Scientist: The target is YhdZ, an uncharacterized amino-acid ABC transporter ATP-binding protein from Escherichia coli.

Target sequence: MSQILLQPANAMITLENVNKWYGQFHVLKNINLTVQPGERIVLCGPSGSGKSTTIRCINHLEEHQQGRIVVDGIELNEDIRNIERVRQEVGMVFQHFNLFPHLTVLQNCTLAPIWVRKMPKKEAEDLAVHYLERVRIAEHAHKFPGQISGGQQQRVAIARSLCMKPKIMLFDEPTSALDPEMVKEVLDTMIGLAQSGMTMLCVTHEMGFARTVADRVIFMDRGEIVEQAAPDEFFAHPKSERTRAFLSQVIH

Starting minibinder: EDKEILKKMRKYFEYMKKKYKKEKGLKSDDFSDDELAEFIYEESGLDWNLYLALKPLAKIILN

The two are predicted to dock like this:
């Protein structure tokens, strides 16, 4: 006899009626979003649409004023302990690489495992080498950030975040500061991460990446989620005129 | 090994401390380790786990 298994929604991230202001400017307007474990989401939209602000609220880099955010079953609220618990499970890669310039590639990766997780140095180094190999940069482990390209630095930043074994990875325009020839290196790294089952939210205009790995593409404009769909539907049959206008500028 | 990392991080903290004092118009080190760490976090755009690593290092280096 077939039984219907009633499983509660086990969302990795939930935003419920989230609103945010910068002074009088209403930057996020009633944002509702649910992200499942292992789901890969691309957020796109014009400058000032709120897409980066949205992912920055998830790790509390930006504070929301109304609504509810739950990450890994923990609500982001005034309790500093809840904020810290969420932040430990969320890795973030920014447009700028933000490596410590005076530490080697390897040292950048081992810093948090050693000092936060109290991991023995040898164990932390083995872990770091493992992830640097996964992003194909291990041959440069003893170099400093200034000795490698921006694309290589960004792959190191990804490996560095992975060394803390986050449940969620947030990417805030990770390729927008790169020369075009370096973009593919970073996108291929992110594709590999997505294929390993990582929960990912990516703010990017790289629509080829979205077509390859995203479960959903979300178009934001003027602080709102305008529409969202699986990539095939989103690109073939955009419903909103604002979405069609945006796509005509990005895809061409 | 550990001593080498602490020396490198001390140079980084001293640089960031000077920057923080200039931006806030401060004449002395009359600010907490947490305030400096938060400034570094916001200024550098570091991952949260890296910010957490800065806290124990700041206590060792600045005190």
């Amino acid at each position: 006899m077939s039984q219907i298994l009633l499983q509660p929604a086990n969302a990795m991230i939930t935003l419920e009626n989230v609103n945010k202001w910068y002074g009088q400017f209403h930057v996020l307007k009633n944002i509702n979003l649910t992200v499942q474990p292992g789901e890969r989401i691309v957020l796109c939209g014009p400058s000032g649409s709120g897409k980066s602000t949205t992912i920055r609220c998830i790790n509390h880099l930006e504070e929301h004023q109304q609504g509810r955010i739950v990450v890994d079953g923990i609500e982001l609220n005034e309790d500093i302990r809840n904020i810290e618990r969420v932040r430990q499970e969320v890795g973030m890669v920014f447009q700028h690489f933000n490596l410590f310039p005076h530490l080697t590639v390897l040292q950048n990766c081992t810093l948090a495992p050693i000092w936060v997780r109290k991991m023995p140095k040898k164990e932390a180094e083995d872990l770091a080498v493992h992830y640097l190999e996964r992003v194909r940069i291990a041959e440069h482990a003893h170099k400093f950030p200034g000795q490698i390209s921006g694309g290589q630095q960004q792959r190191v930043a990804i490996a560095r975040s992975l060394c803390m074994k986050p449940k969620i990875m947030l990417f805030d325009e990770p390729t927008s500061a790169l020369d075009p020839e370096m973009v593919k290196e970073v996108l291929d790294t992110m594709i590999g991460l997505a294929q390993s089952g990582m929960t990912m939210l990516c703010v990017t205009h790289e629509m080829g990446f979205a077509r390859t790995v995203a479960d959903r593409v979300i178009f934001m404009d003027r602080g709102e989620i305008v529409e969202q769909a699986a990539p095939d539907e989103f690109f073939a049959h955009p419903k909103s005129e604002r979405t069609r206008a945006f796509l005509s500028q990005v895809i061409h | 090994e550990d001593k080498e990392i602490l020396k490198k991080m001390r140079k980084y903290f001293e640089y960031m401390k000077k920057k923080y004092k200039k931006e806030k118009g401060l004449k002395s080190d009359d600010f907490s380790d947490d305030e400096l760490a938060e400034f570094i976090y916001e200024e550098s755009g570091l991952d949260w786990n890296l910010y957490l690593a800065l806290k124990p290092l700041a206590k060792i280096i600045l005190n």

All structures and outcomes here are computed predictions, with no experimental confirmation.

The first trial is G45E, in a binder loop. Does it weaken or strengthen the grip on the target?

Colleague: It strengthens the predicted grip and becomes the best design so far. The starting design has no reliable placement, whereas E45 now forms a salt bridge with target R56, rests against F94 and makes a backbone hydrogen bond to N98. An acid near that arginine, or a loop less flexible without glycine, may help settle the binder.

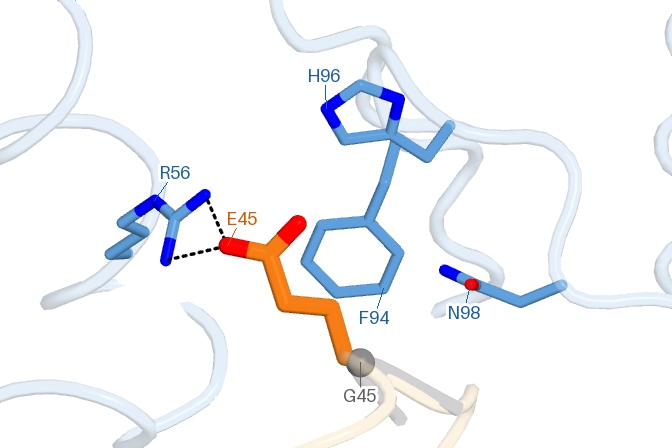
G45E with target R56, F94, H96 and N98, showing the old residue in gray, the new in orange and the target's in blue. In every panel, a dashed line is a polar contact in that particular model; the description keeps to bonds found in a majority of the models.

Scientist: Binder L57, in helix 3, lies against target L111 and W115. What is L57D likely to do to binding?

Colleague: Likely diminish it. The binder no longer has a dependable predicted position, probably because a short, charged side chain suits that hydrophobic surface poorly.

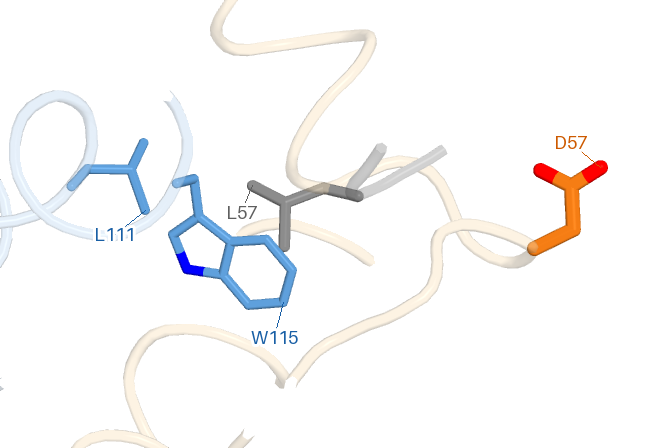
L57D laid onto the earlier pose, with target L111 and W115.

Scientist: Binder loop residue L46 touches target F100. Does L46S bind more tightly or more loosely than the best design so far?

Colleague: More loosely, by prediction, and its placement becomes uncertain. A small polar serine may leave the loop short of nonpolar surface beside the target's aromatic rings.

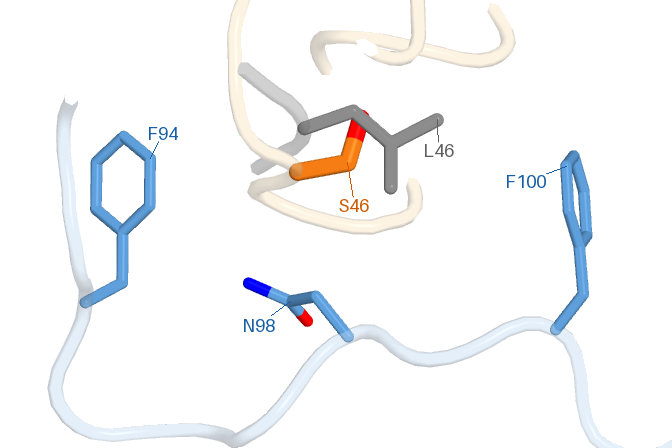
L46S with target F94, N98 and F100.

Scientist: Next is K8R/L46Q/D47K/L57F. Binder K8, in helix 1, meets target H102 and L103, while loop residue D47 hydrogen-bonds to target S161 and the M92 backbone. L46 and L57 contact target F100, L111 and W115. Is the set affinity-enhancing, reducing or neutral?

Colleague: Strongly affinity-reducing in the prediction, with no trustworthy arrangement. Lysine cannot accept hydrogen bonds as aspartate does, and glutamine makes position 46 polar, but no single mutation can be blamed.

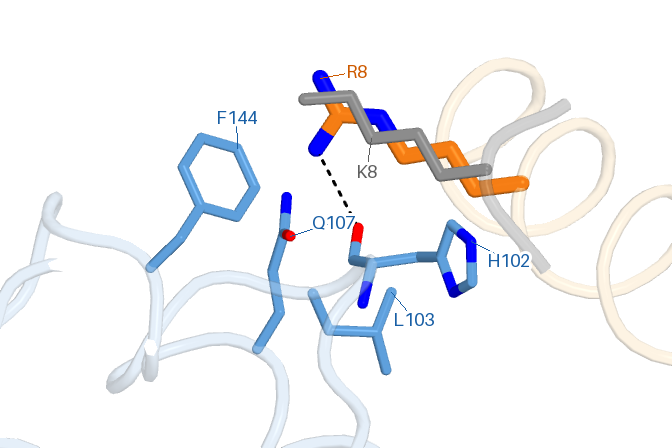
K8R with target H102, L103, Q107 and F144.

Scientist: Does D2W/D47M/W48D/L50Q lose or gain affinity? Binder D2, in helix 1, has no consistent partner, and D47 makes those hydrogen bonds. In helix 3, W48 lies against target E84 and R87, and L50 against target R160.

Colleague: It loses predicted affinity and cannot be placed reliably. Removing the D47 carboxylate while making nearby packing residues polar could explain that, though the effects cannot be separated.

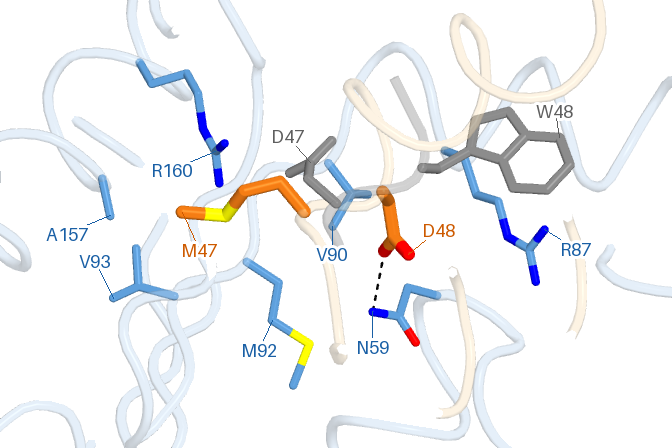
D47M and W48D with target residues including R87, M92 and R160.

Scientist: D47V/W48A changes just the binder aspartate bonded to target M92 and S161 and the tryptophan beside target E84 and R87. Weaker grip or stronger?

Colleague: Far weaker, as modelled, again without a settled position. Valine's side chain cannot hydrogen-bond and alanine has little packing surface, so at least one of these positions seems important.

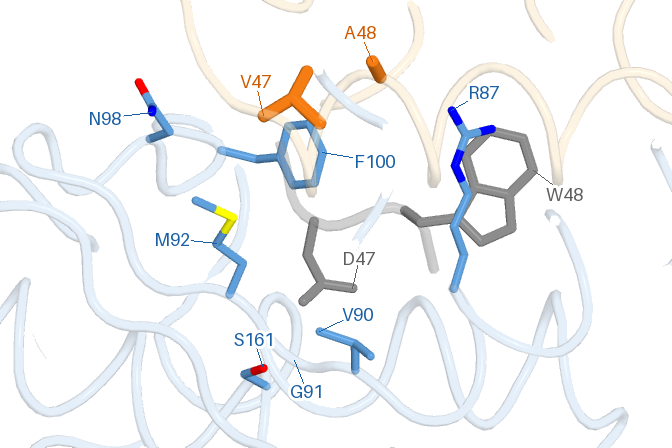
D47V/W48A laid onto the earlier pose, with target residues including R87, M92 and S161.

Scientist: The best design so far still carries only G45E, which contacts target R56, F94 and N98. What is E45D likely to do?

Colleague: Likely nothing to predicted binding, so E45 stays. The shorter acid keeps only the F94 contact, while binder K11 picks up target H102. Either that compensates, or the salt bridge matters less than it first appears.

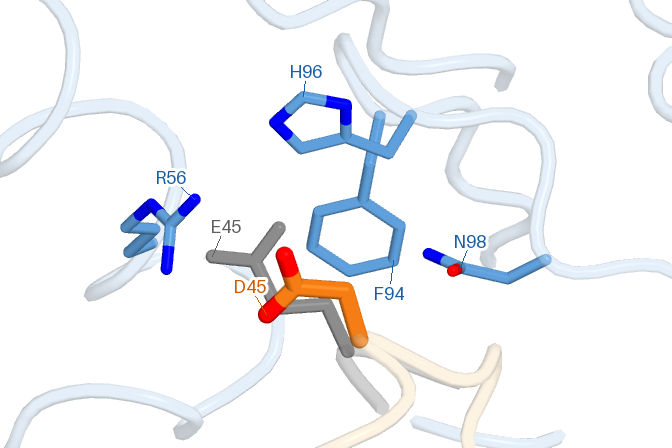
E45D with target R56, F94, H96 and N98.

Scientist: Binder I5, in helix 1, touches target Q107, and W48 touches target E84 and R87. Does I5V/W48Y bind more tightly or more loosely?

Colleague: More tightly in the prediction, and both mutations carry forward. V5 still meets Q107, while Y48 keeps tryptophan's partners and adds target Q88. A smaller ring with a hydroxyl may suit this polar patch, but valine could contribute too.

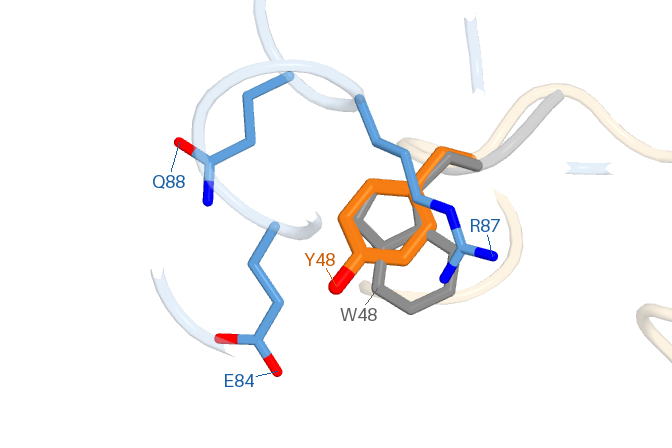
W48Y with target E84, R87 and Q88.

Scientist: Binder L52, in helix 3, sits against target Q88 and V116. How would you categorise L52E?

Colleague: As affinity-reducing, by prediction. E52 still touches V116, but loses Q88 and brings its negative charge near target E84. Repulsion between the acids is a plausible cause.

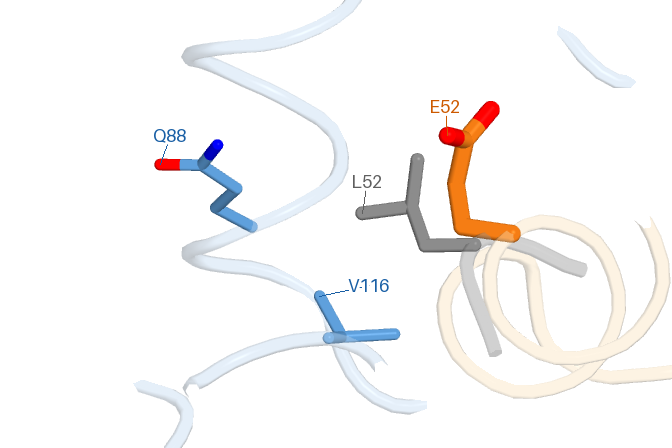
L52E with target Q88 and V116.

Scientist: Binder S44, in helix 2, has a backbone hydrogen bond to target N98. Does S44Q lose or gain affinity?

Colleague: It gains predicted affinity and is kept. Q44 retains the bond and also nestles against N98, although binder E45 loses its own backbone bond to that residue. Glutamine's longer reach may supply useful contact.

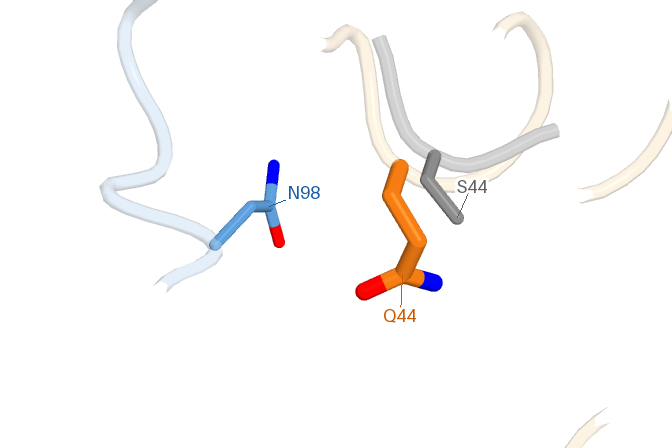
S44Q with target N98.

Scientist: E1, at the binder's N-terminus, only grazes target K121. Does E1Q weaken or strengthen the grip?

Colleague: Neither; the computed grip is essentially unchanged, and E1 stays. Q1 brushes target W115 instead. Such marginal contacts probably contribute little, with or without the charge.

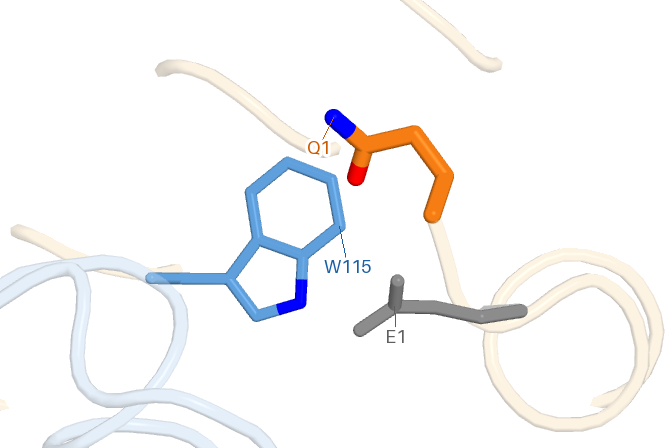
E1Q with target W115, the old binder laid onto the new pose.

Scientist: Binder Q44 both bonds to and leans on target N98. What is Q44Y likely to do?

Colleague: Likely diminish binding. The modelled backbone bond survives, but the packing goes. A rigid ring may be unable to follow N98 as flexible glutamine does, so Q44 remains.

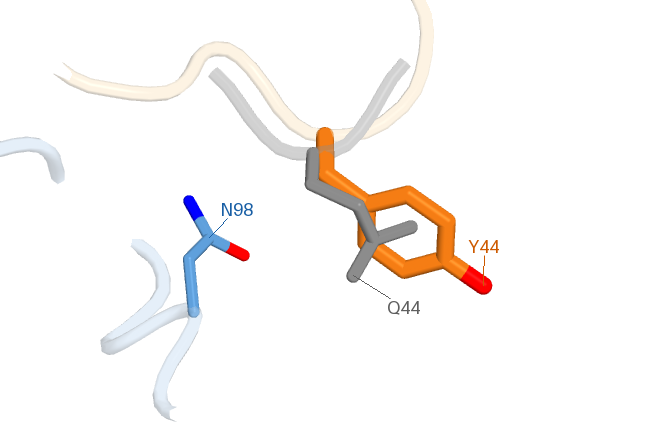
Q44Y with target N98.

Scientist: Binder L50 rests against target R160. Does L50F bind more tightly or more loosely?

Colleague: Far more loosely, the prediction says. F50 trades R160 for target F100 and L111. Elsewhere, binder E1 gains a salt bridge to target K121, and binder M9 and Y12 reach target H102. Binder K11, Y12 and Q44 lose their packing against target H102, P101 and N98, respectively. The bulkier ring seems to shift the whole interface, so new contacts need not mean a better fit.

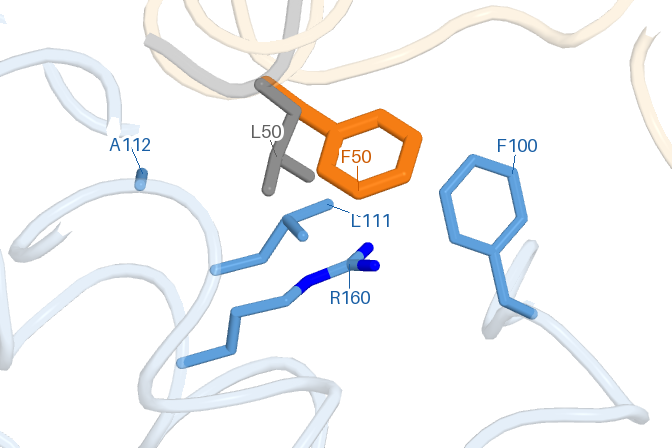
L50F with target F100, L111, A112 and R160.

Scientist: Binder P56, in helix 3, touches target W115. Is P56I affinity-enhancing, reducing or neutral?

Colleague: Affinity-enhancing, as computed, and it joins the best design so far. I56 covers target V116 as well as W115, though binder K11 loses target H102. Isoleucine probably fills this hydrophobic patch better, and replacing proline may also steady the helix.

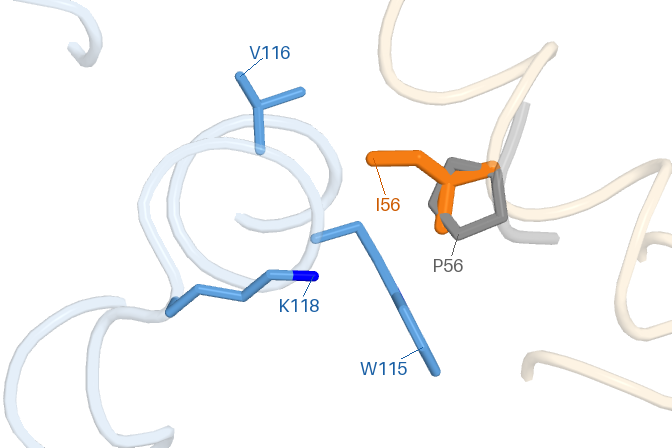
P56I with target W115, V116 and K118.

Scientist: Binder E1 now has no regular partner, and L57 still meets target L111 and W115. Does E1L/L57Y lose or gain affinity?

Colleague: It loses a great deal of predicted affinity. Both new residues touch W115, but Y57 gives up L111. Tyrosine may fit poorly in leucine's space, although the terminal mutation could share the blame.

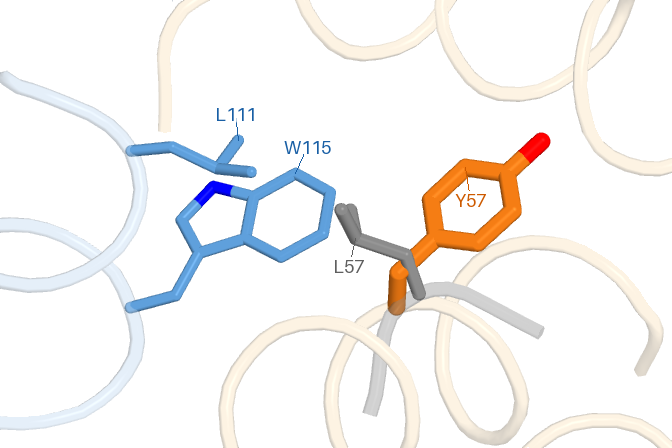
L57Y with target L111 and W115.

Scientist: Consider Y15E/E42Y/L46I/N49S. Binder Y15 in helix 1 and E42 in helix 2 make no lasting target contact. L46 touches target F100, and N49 in helix 3 touches target M164. Does the grip weaken or strengthen?

Colleague: The predicted grip strengthens, and the whole set is kept. E15 hydrogen-bonds to and lies against target H102, Y42 reaches target L61, and S49 keeps M164. I46 only skims target F94, N98 and F100. Binder K11 regains H102, E45 recovers its backbone bond to N98, and L50 adds F100. A polar partner for histidine and a ring against leucine plausibly broaden the interface, but no mutation can take the credit alone.

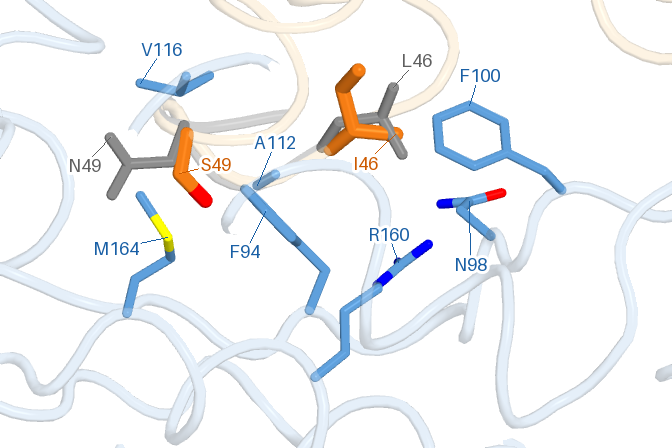
N49S and L46I with target residues including F94, N98, F100 and M164.

Scientist: Given those light contacts at binder I46, what is I46V likely to do?

Colleague: Likely nothing to predicted binding, so I46 stays. V46 grazes target F94 and N98 and no longer reaches F100. That contact seems dispensable here; alongside the serine result, this suggests that nonpolar character matters more than reach.

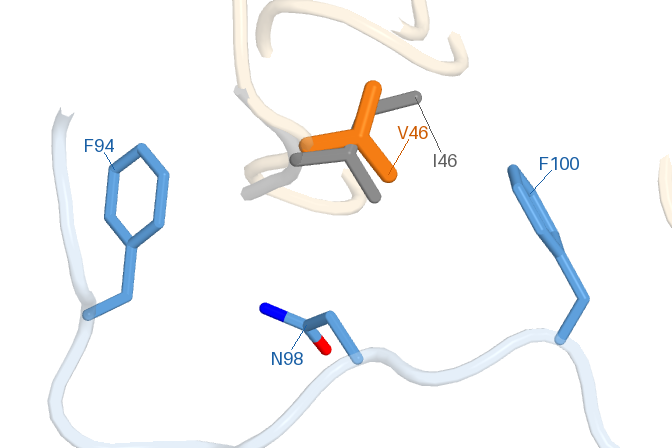
I46V with target F94, N98 and F100.

Scientist: Which design is best overall?

Colleague: The one carrying I5V/Y15E/E42Y/S44Q/G45E/L46I/W48Y/N49S/P56I. It is predicted to bind far better than the start, with a confidently modelled interface.

Final sequence: EDKEVLKKMRKYFEEMKKKYKKEKGLKSDDFSDDELAEFIYYEQEIDYSLYLALKILAKIILN

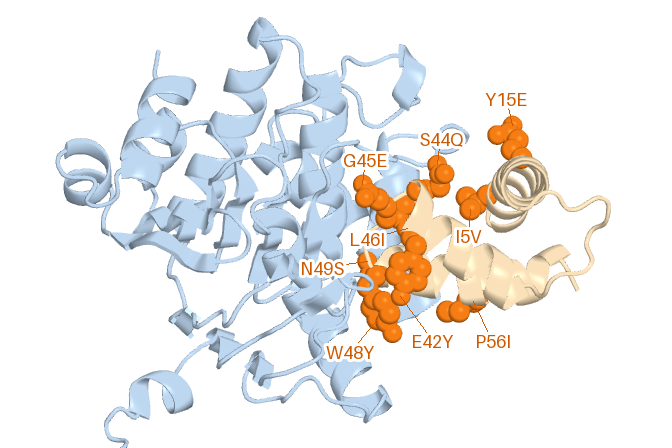
The final complex, with the target pale blue, the binder pale orange and side chains that differ from the start as orange spheres.

Scientist: What does this target want from a binder?

Colleague: The predictions favor an aliphatic face on helix 3, with binder L50, L52, A53, L54, I56, L57 and I60 covering target F100, L111, W115 and V116. In the preceding loop they favor an acid at 45 by target F94 and R56, a nonpolar residue at 46, and probably aspartate at 47 for hydrogen bonds to target M92 and S161. Glutamine suits position 44, beside target N98.

With support only from combined mutations, they also favor tyrosines at 42 and 48, against target L61 and R87/Q88 respectively, and glutamate at 15 for target H102. Binder K8, M9, K11 and Y12 add packing along target F100 to L103.

They disfavor acids at binder 52 or 57, serine at 46, and the aromatic replacements tried at 44 and 50. Glycine at 45 and proline at 56 are better replaced. Rings at 57, and losing D47 along with the ring at 48, also look risky, though those changes never appear alone.